Client: The target is a Nudix hydrolase domain-containing protein from unclassified Candidatus Omnitrophota.

Target sequence: MKRLRTTQVSAGGVVFKRHDSIITVCLVGRRRQDDLIWCLPKGHVEKGEKFADAALREVREETGISGSLLGPINKIGYQFYDAEIKKTVSKTVHFFLIRYLRGNLDDHDDEVECARWFSISEALERAEYKGEREVLKQALARLTALR

Starting minibinder: MKIIEKENYVIFELDDGRVVIVVTSGNGDPQQPKDVPGDEDEPVIQMSPDSTLEEMKEEVLEYLE

This is the structural model for those sequences.
Amino acid sequence: MKRLRTTQVSAGGVVFKRHDSIITVCLVGRRRQDDLIWCLPKGHVEKGEKFADAALREVREETGISGSLLGPINKIGYQFYDAEIKKTVSKTVHFFLIRYLRGNLDDHDDEVECARWFSISEALERAEYKGEREVLKQALARLTALR
Amino acid sequence: MKIIEKENYVIFELDDGRVVIVVTSGNGDPQQPKDVPGDEDEPVIQMSPDSTLEEMKEEVLEYLE
């Protein structure tokens, strides 16, 4: 069976703070009935927008945080069949490592229920999606290698 | 066919071992949840939040044809 396909490209980030030996990162919570589903901040790359710029913009929009880009972490891919439009949607998400500079998580937008700082180990436990958990592990390895 | 209902998705396990995940959440980002067992990504179908279990089953069977 052949299915029509469409492609979506998004960008997001692992935003971190380091105080002494403690690394904290930002996750966003999306409401699912009685629970929050914890995810990395991300969103669609706009026409003509560089991936890194989209990552910084989406982090600022969804979390209220402005940060400085350290570089790419990885790209994840996944797909699903959308039964309403009868298309396979292929998503690619480019994740970047972003150092916190300023901002307040109270300034998150309406796309998320909340945004919160977690220790990196707690973020690894809380993150809902397999692919984003791998990005967090890769970010931790990068941050641990930095002195 | 075994049907496992979660709060935000339903797992369909066929007798031949194939697995399909149906997501009816409104967020439009149906990634592989950490609680789905196995190392490989399973097929995911996104359906309307108003979908009934019977409609999901029909869509799963059609998808696998």

Consultant: All structures and binding changes here are computed predictions, not measurements.

Client: What happens with aspartate in place of the binder's Asn27 and lysine in place of its Gln46?

Consultant: The design scores about level with the start, so neither replacement is kept. Loop residue 27 goes from grazing target Arg30 to resting against it. In the binder's fourth strand, Lys46 keeps glutamine's contact with target Phe80 and its backbone hydrogen bonds to Tyr81 and Ala83, and also reaches Asp82, with no evident benefit.

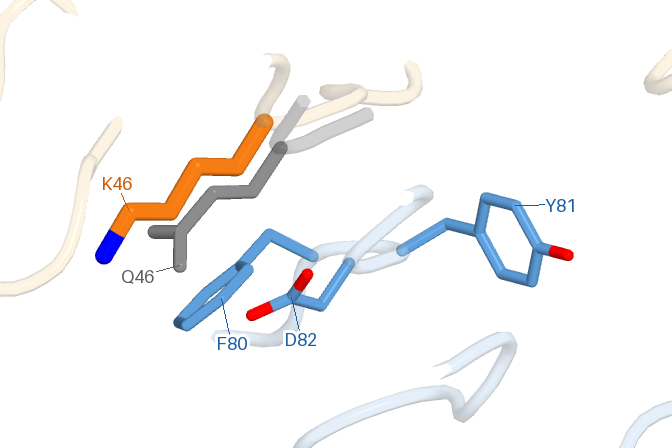
Lysine (orange) in place of Gln46 (gray), with target Phe80, Tyr81 and Asp82 in blue. These views use one predicted model apiece and draw its polar contacts as dashes; a bond that most other predictions lack is treated as absent in the text.

Client: And leucine in place of Pro33, with isoleucine in place of Glu59?

Consultant: That scores far below the start. Pro33, in a loop, lay lightly against target Glu128, Tyr129 and Lys130, while Glu59, in the helix, met target Ala83. The variant has no reliably modelled arrangement on the target, so contacts cannot explain the drop, and neither replacement can be singled out.

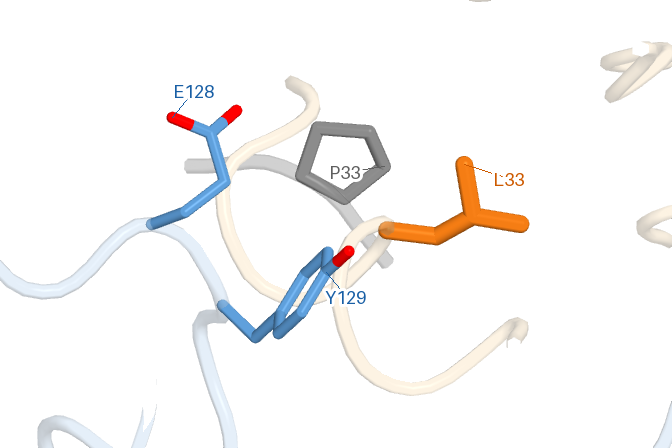
Leucine in place of Pro33, overlaid on the earlier pose beside target Glu128 and Tyr129.

Client: What about lysine in place of Gln46 alone?

Consultant: Predicted binding is essentially unchanged. Lysine again adds contact with target Asp82 and preserves the backbone pairing, which needs no particular side-chain atoms. Binder Asp29 also gains contact with target Phe80.

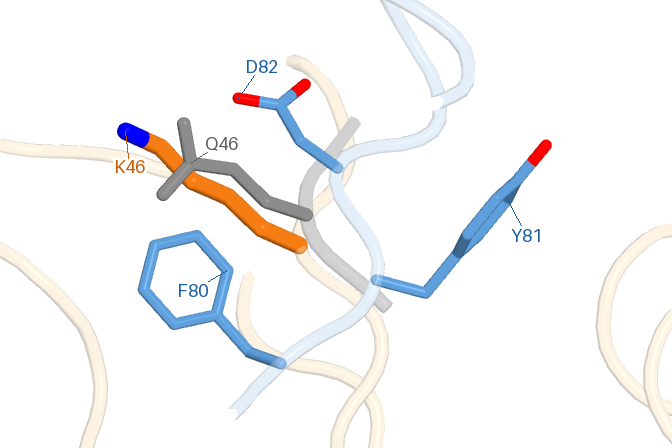
Lysine in place of Gln46, near target Phe80, Tyr81 and Asp82.

Client: Methionine in place of Leu14?

Consultant: It scores much like the start, which remains the best design so far. Neither side chain at this second-strand position makes lasting contact with the target.

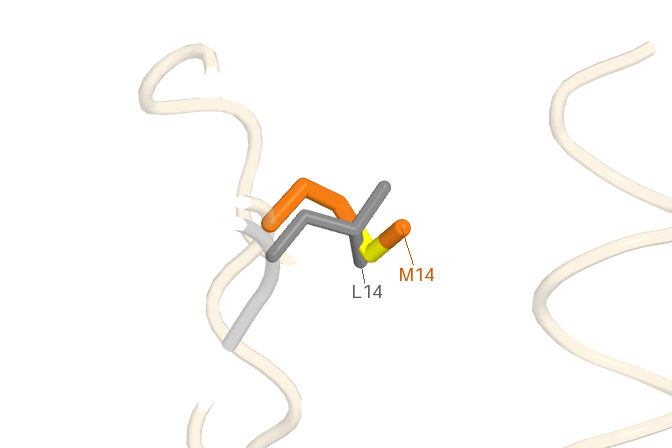
Methionine in place of Leu14, with no target residue near enough to draw.

Client: How about proline in place of Gly28, together with lysine in place of Gln46?

Consultant: This design is predicted to bind more tightly, and both replacements carry forward. Lys46 now forms a salt bridge with target Asp82, while binder Asn27 gains contact with target Arg32 and a hydrogen bond to Tyr129. Proline, like glycine, only brushes target Phe80. Since lysine alone was neutral, proline appears to matter, by itself or in partnership. Its ring restricts the backbone and may hold the loop in a useful shape.

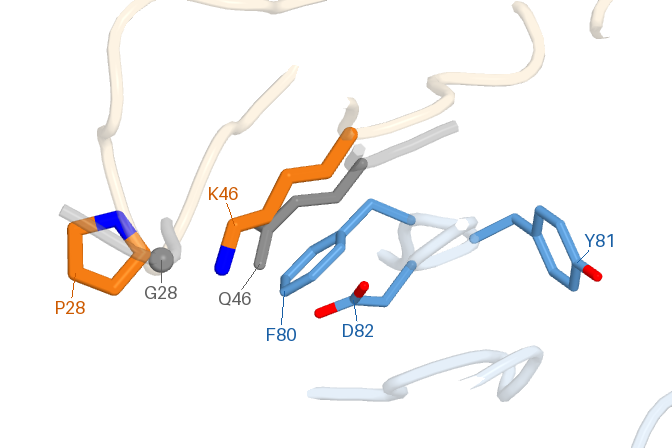
Proline in place of Gly28 and lysine in place of Gln46, with target Phe80, Tyr81 and Asp82.

Client: What does methionine in place of Asp29 do?

Consultant: It scores far below the best design so far. This loop aspartate made a hydrogen bond to target Tyr78 and a salt bridge to Lys91. Methionine merely lies against Lys91, suggesting that greasy bulk cannot stand in for those polar interactions.

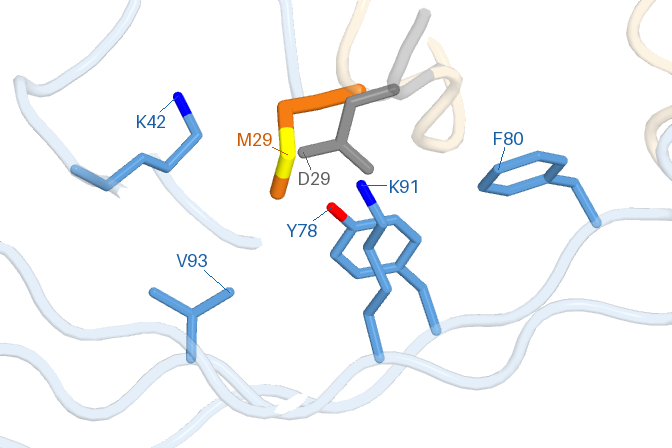
Methionine in place of Asp29, among target Lys42, Tyr78, Phe80 and Lys91.

Client: Glutamate in place of Tyr9?

Consultant: The design is predicted to bind more weakly. The loop tyrosine only skimmed target Glu128, and glutamate brings a negative charge near it, probably causing repulsion. Target Lys130 also loses its packing with binder Gln32 and its hydrogen bond to the backbone of binder Val36.

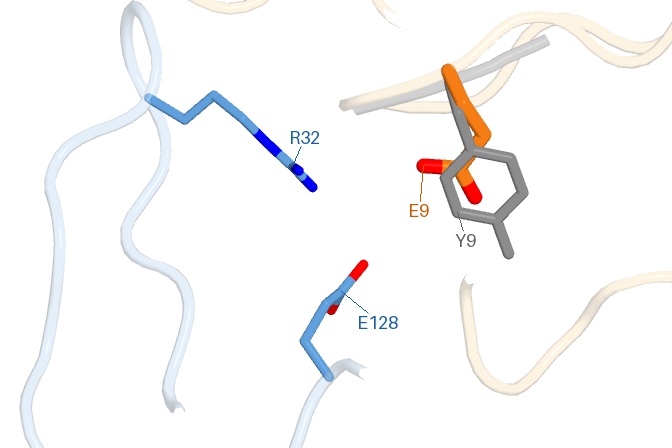
Glutamate in place of Tyr9, near target Arg32 and Glu128.

Client: And glutamate in place of Val36?

Consultant: That scores far below the best design so far. Glutamate gains a salt bridge with target Lys130, but that lysine loses its hydrogen bonds to the binder's loop backbone at 36 and 38, along with its packing against binder Gln32. The charge pair seems a poor trade for a loop fitted around the lysine.

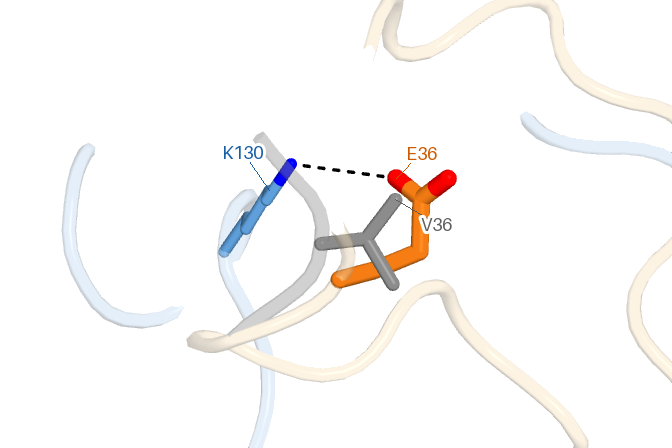
Glutamate in place of Val36, beside target Lys130.

Client: What about asparagine in place of Gln32?

Consultant: Much weaker binding is predicted. The loop glutamine lay along target Lys130, their backbones hydrogen-bonded. Asparagine, a carbon shorter, meets target Tyr129 instead. The binder shifts, and its Asn27 loses hold of target Arg32 and Tyr129. Both side chains are amides, so length probably matters here.

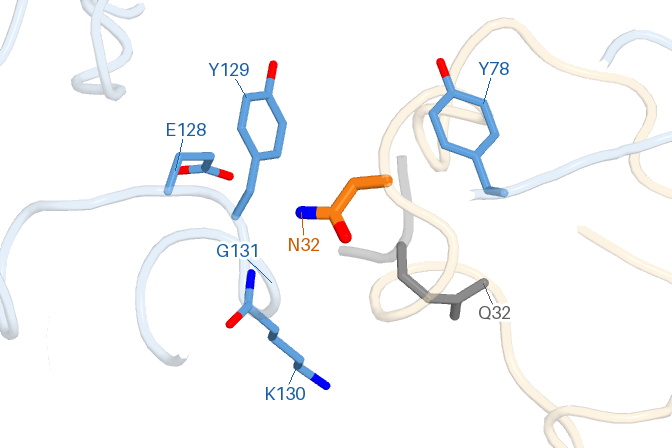
Asparagine in place of Gln32, with target Tyr78, Glu128, Tyr129 and Lys130.

Client: Glutamate in place of Lys34, plus arginine in place of Glu40?

Consultant: Together they score far below the best design so far. Glu34 removes a like-charge pairing with target Arg133, keeps the backbone bond to Glu128 and meets Lys130. However, it gives up lysine's packing against target Glu128 and hydrogen bond to the Glu125 backbone. Position 40, also in a loop, goes from no lasting contact to grazing target Lys130. Either replacement could be responsible.

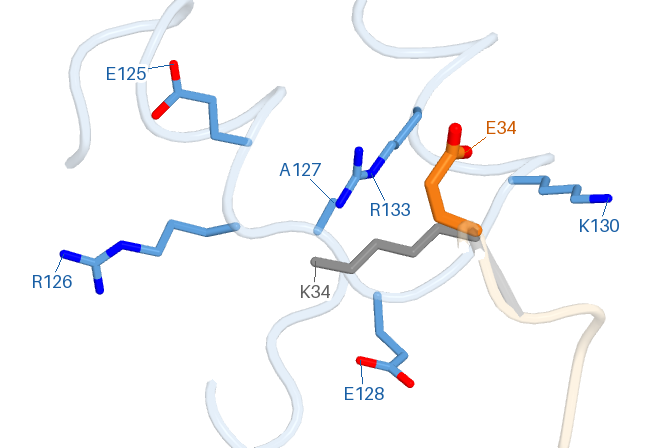
Glutamate in place of Lys34, near target Glu125, Glu128, Lys130 and Arg133.

Client: And asparagine in place of Lys34, with aspartate in place of Tyr63?

Consultant: This design is predicted to bind far more weakly. Lys34 engaged target Glu125, Glu128 and Arg133, while Tyr63, in the helix, leaned against target Arg3 and Tyr81. Shorter side chains might not reach these partners, but the variant's placement is too uncertain to tell, or to divide the blame.

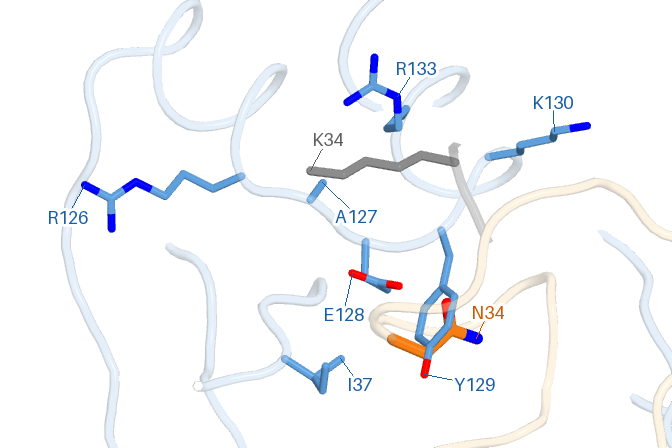
Asparagine in place of Lys34, overlaid on the earlier pose near target Glu128, Lys130 and Arg133.

Client: What does threonine in place of Ser25 do?

Consultant: It scores above the best design so far and is kept. Serine, in a loop, only grazed target Arg32, whereas threonine settles against target Gln33. Its extra methyl group plausibly improves the fit while retaining the hydroxyl.

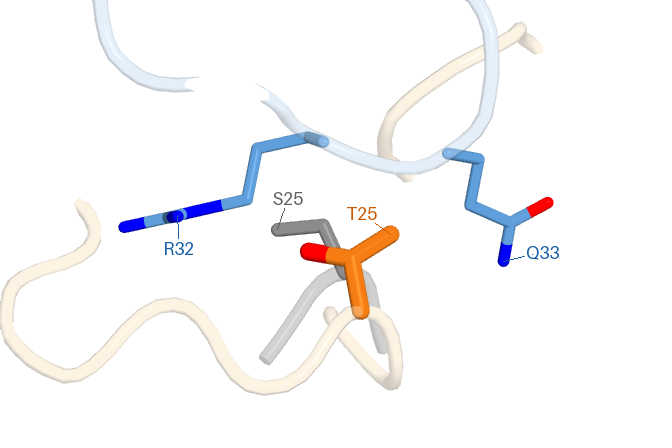
Threonine in place of Ser25, beside target Arg32 and Gln33.

Client: Leucine in place of Val36?

Consultant: Predicted binding weakens. The backbone bond from position 36 to target Lys130 disappears. Binder Gln31 gains a hydrogen bond to target Tyr78, but binder Asn8 and Asn27 lose their packing against target Ile37 and Arg32, respectively. Glutamate lost the same backbone bond, so valine, which branches closer to the backbone, may shape this loop better than either.

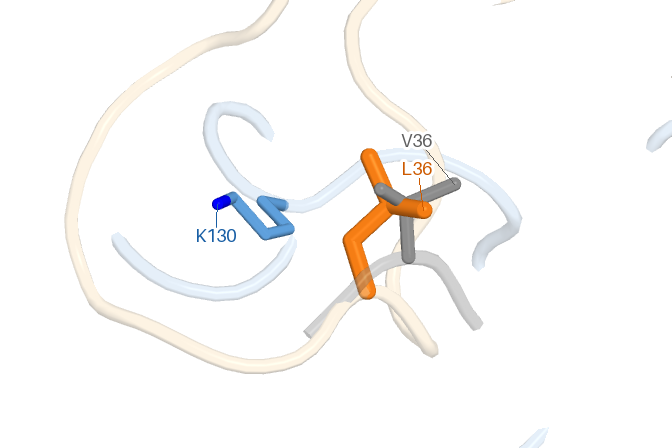
Leucine in place of Val36, beside target Lys130.

Client: How about glutamine in place of Ile45 and lysine in place of Tyr63?

Consultant: The pair scores far below the best design so far. Ile45, in the fourth strand, had glancing contact with target Tyr81 and Ala83, and Tyr63 rested against target Arg3 and Tyr81. Losing nonpolar surface here may hurt, but no dependable complex is predicted and neither replacement is isolated.

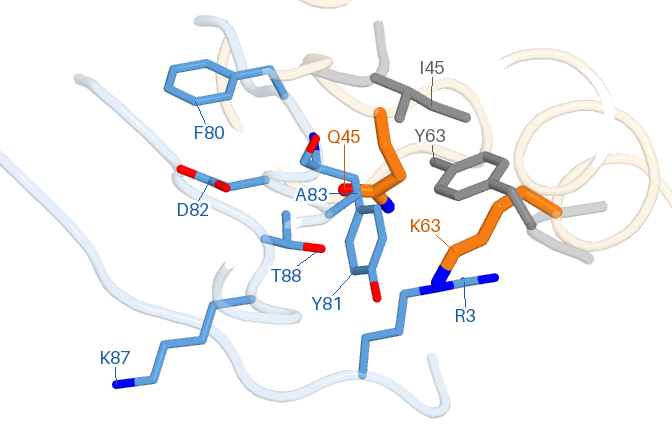
Glutamine in place of Ile45 and lysine in place of Tyr63, overlaid on the earlier pose near target Arg3, Tyr81 and Ala83.

Client: Glutamine in place of Asp29?

Consultant: It is predicted to bind far more weakly. In the best design so far, aspartate forms salt bridges with target Lys42 and Lys91 and a hydrogen bond with Tyr78. Neutral glutamine hardly engages them, and binder Ser48 loses contact with target Glu84. Alongside the methionine result, this suggests the site needs a short, negatively charged side chain.

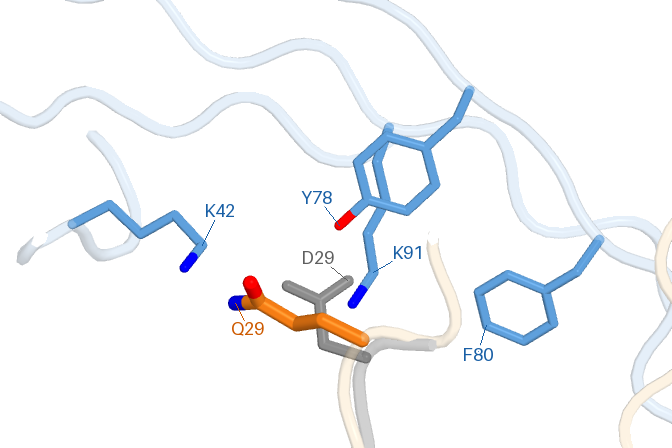
Glutamine in place of Asp29, among target Lys42, Tyr78, Phe80 and Lys91.

Client: What about glycine in place of Asn27?

Consultant: The design falls far below the best design so far. Asparagine's packing against target Arg32 and hydrogen bond to Tyr129 give way to faint contact with Arg31. Binder Asn8, Pro28 and Asp29 pick up other contacts, but Asp29 loses its salt bridge to target Lys42 and its hold on Tyr78. Aspartate at 27 was tolerated in an earlier design, so glycine's flexibility may be unsettling the loop.

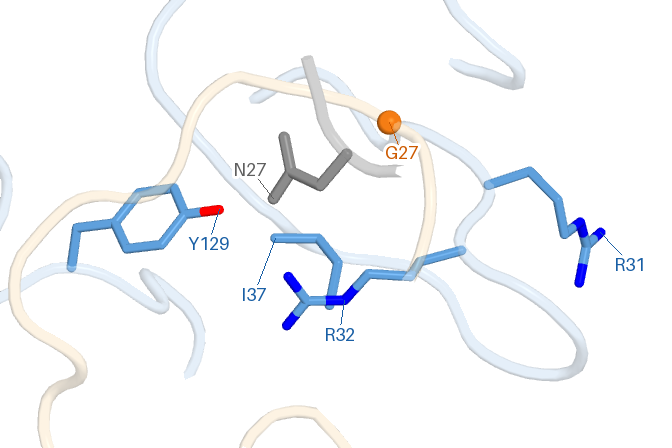
Glycine in place of Asn27, near target Arg31, Arg32, Ile37 and Tyr129.

Client: Alanine in place of Thr25?

Consultant: That scores below the threonine design. Alanine sits against target Arg32 rather than Gln33. Serine also lacked the Gln33 contact, so threonine's greater bulk may be what suits this spot.

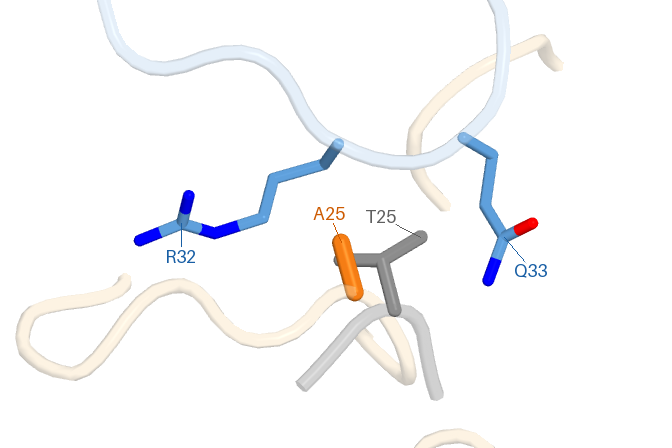
Alanine in place of Thr25, beside target Arg32 and Gln33.

Client: And isoleucine in place of Val44?

Consultant: Tighter binding is predicted, and the replacement stays. Both residues, in the fourth strand, lie against target Phe80 and pair with the backbone of Tyr81, so the contacts alone do not explain the gain. Isoleucine's extra carbon may cover the aromatic ring more fully.

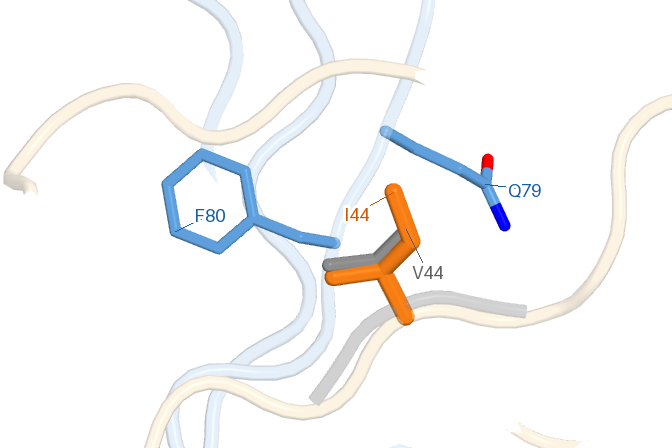
Isoleucine in place of Val44, beside target Gln79 and Phe80.

Client: Which design is best overall?

Consultant: The one carrying Thr25, Pro28, Ile44 and Lys46. It scores far above the start, and its interface is predicted with confidence.

Its sequence: MKIIEKENYVIFELDDGRVVIVVTTGNPDPQQPKDVPGDEDEPIIKMSPDSTLEEMKEEVLEYLE

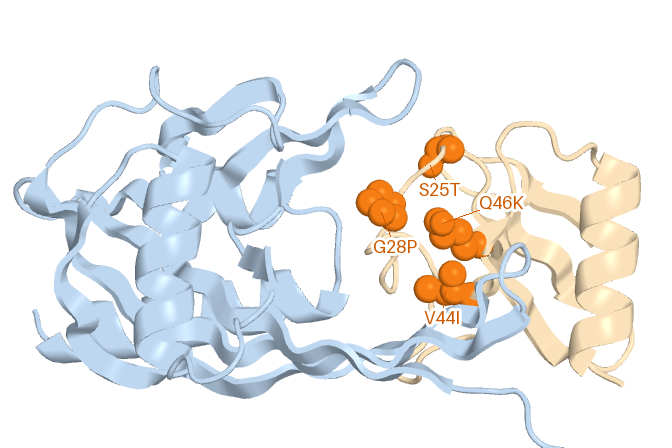
The whole final complex, with the target pale blue, the binder pale orange and side chains that differ from the start as orange spheres.

Client: So what does this target want from a binder?

Consultant: The predictions favor a closely fitted polar loop alongside a paired strand. In the binder's loop, they favor aspartate at 29, facing target Lys42, Lys91 and Tyr78, supported by threonine at 25, asparagine at 27 and proline at 28. Glutamine at 32 and valine at 36 appear to preserve the backbone bonds that surround target Lys130, with help from binder Gly38.

On the strand, they favor isoleucine at 44 against target Phe80, and backbone pairing with target Tyr81 and Ala83. Lysine at 46 can bridge to target Asp82, though it brings no gain alone. Binder Lys34 and Tyr63 seem worth retaining, but the evidence comes only from paired replacements.

The predictions disfavor removing the charge at 29, shortening 32, using glycine at 27, or putting an acid at 9 near target Glu128. They also disfavor longer side chains at 36, even one that gains a salt bridge.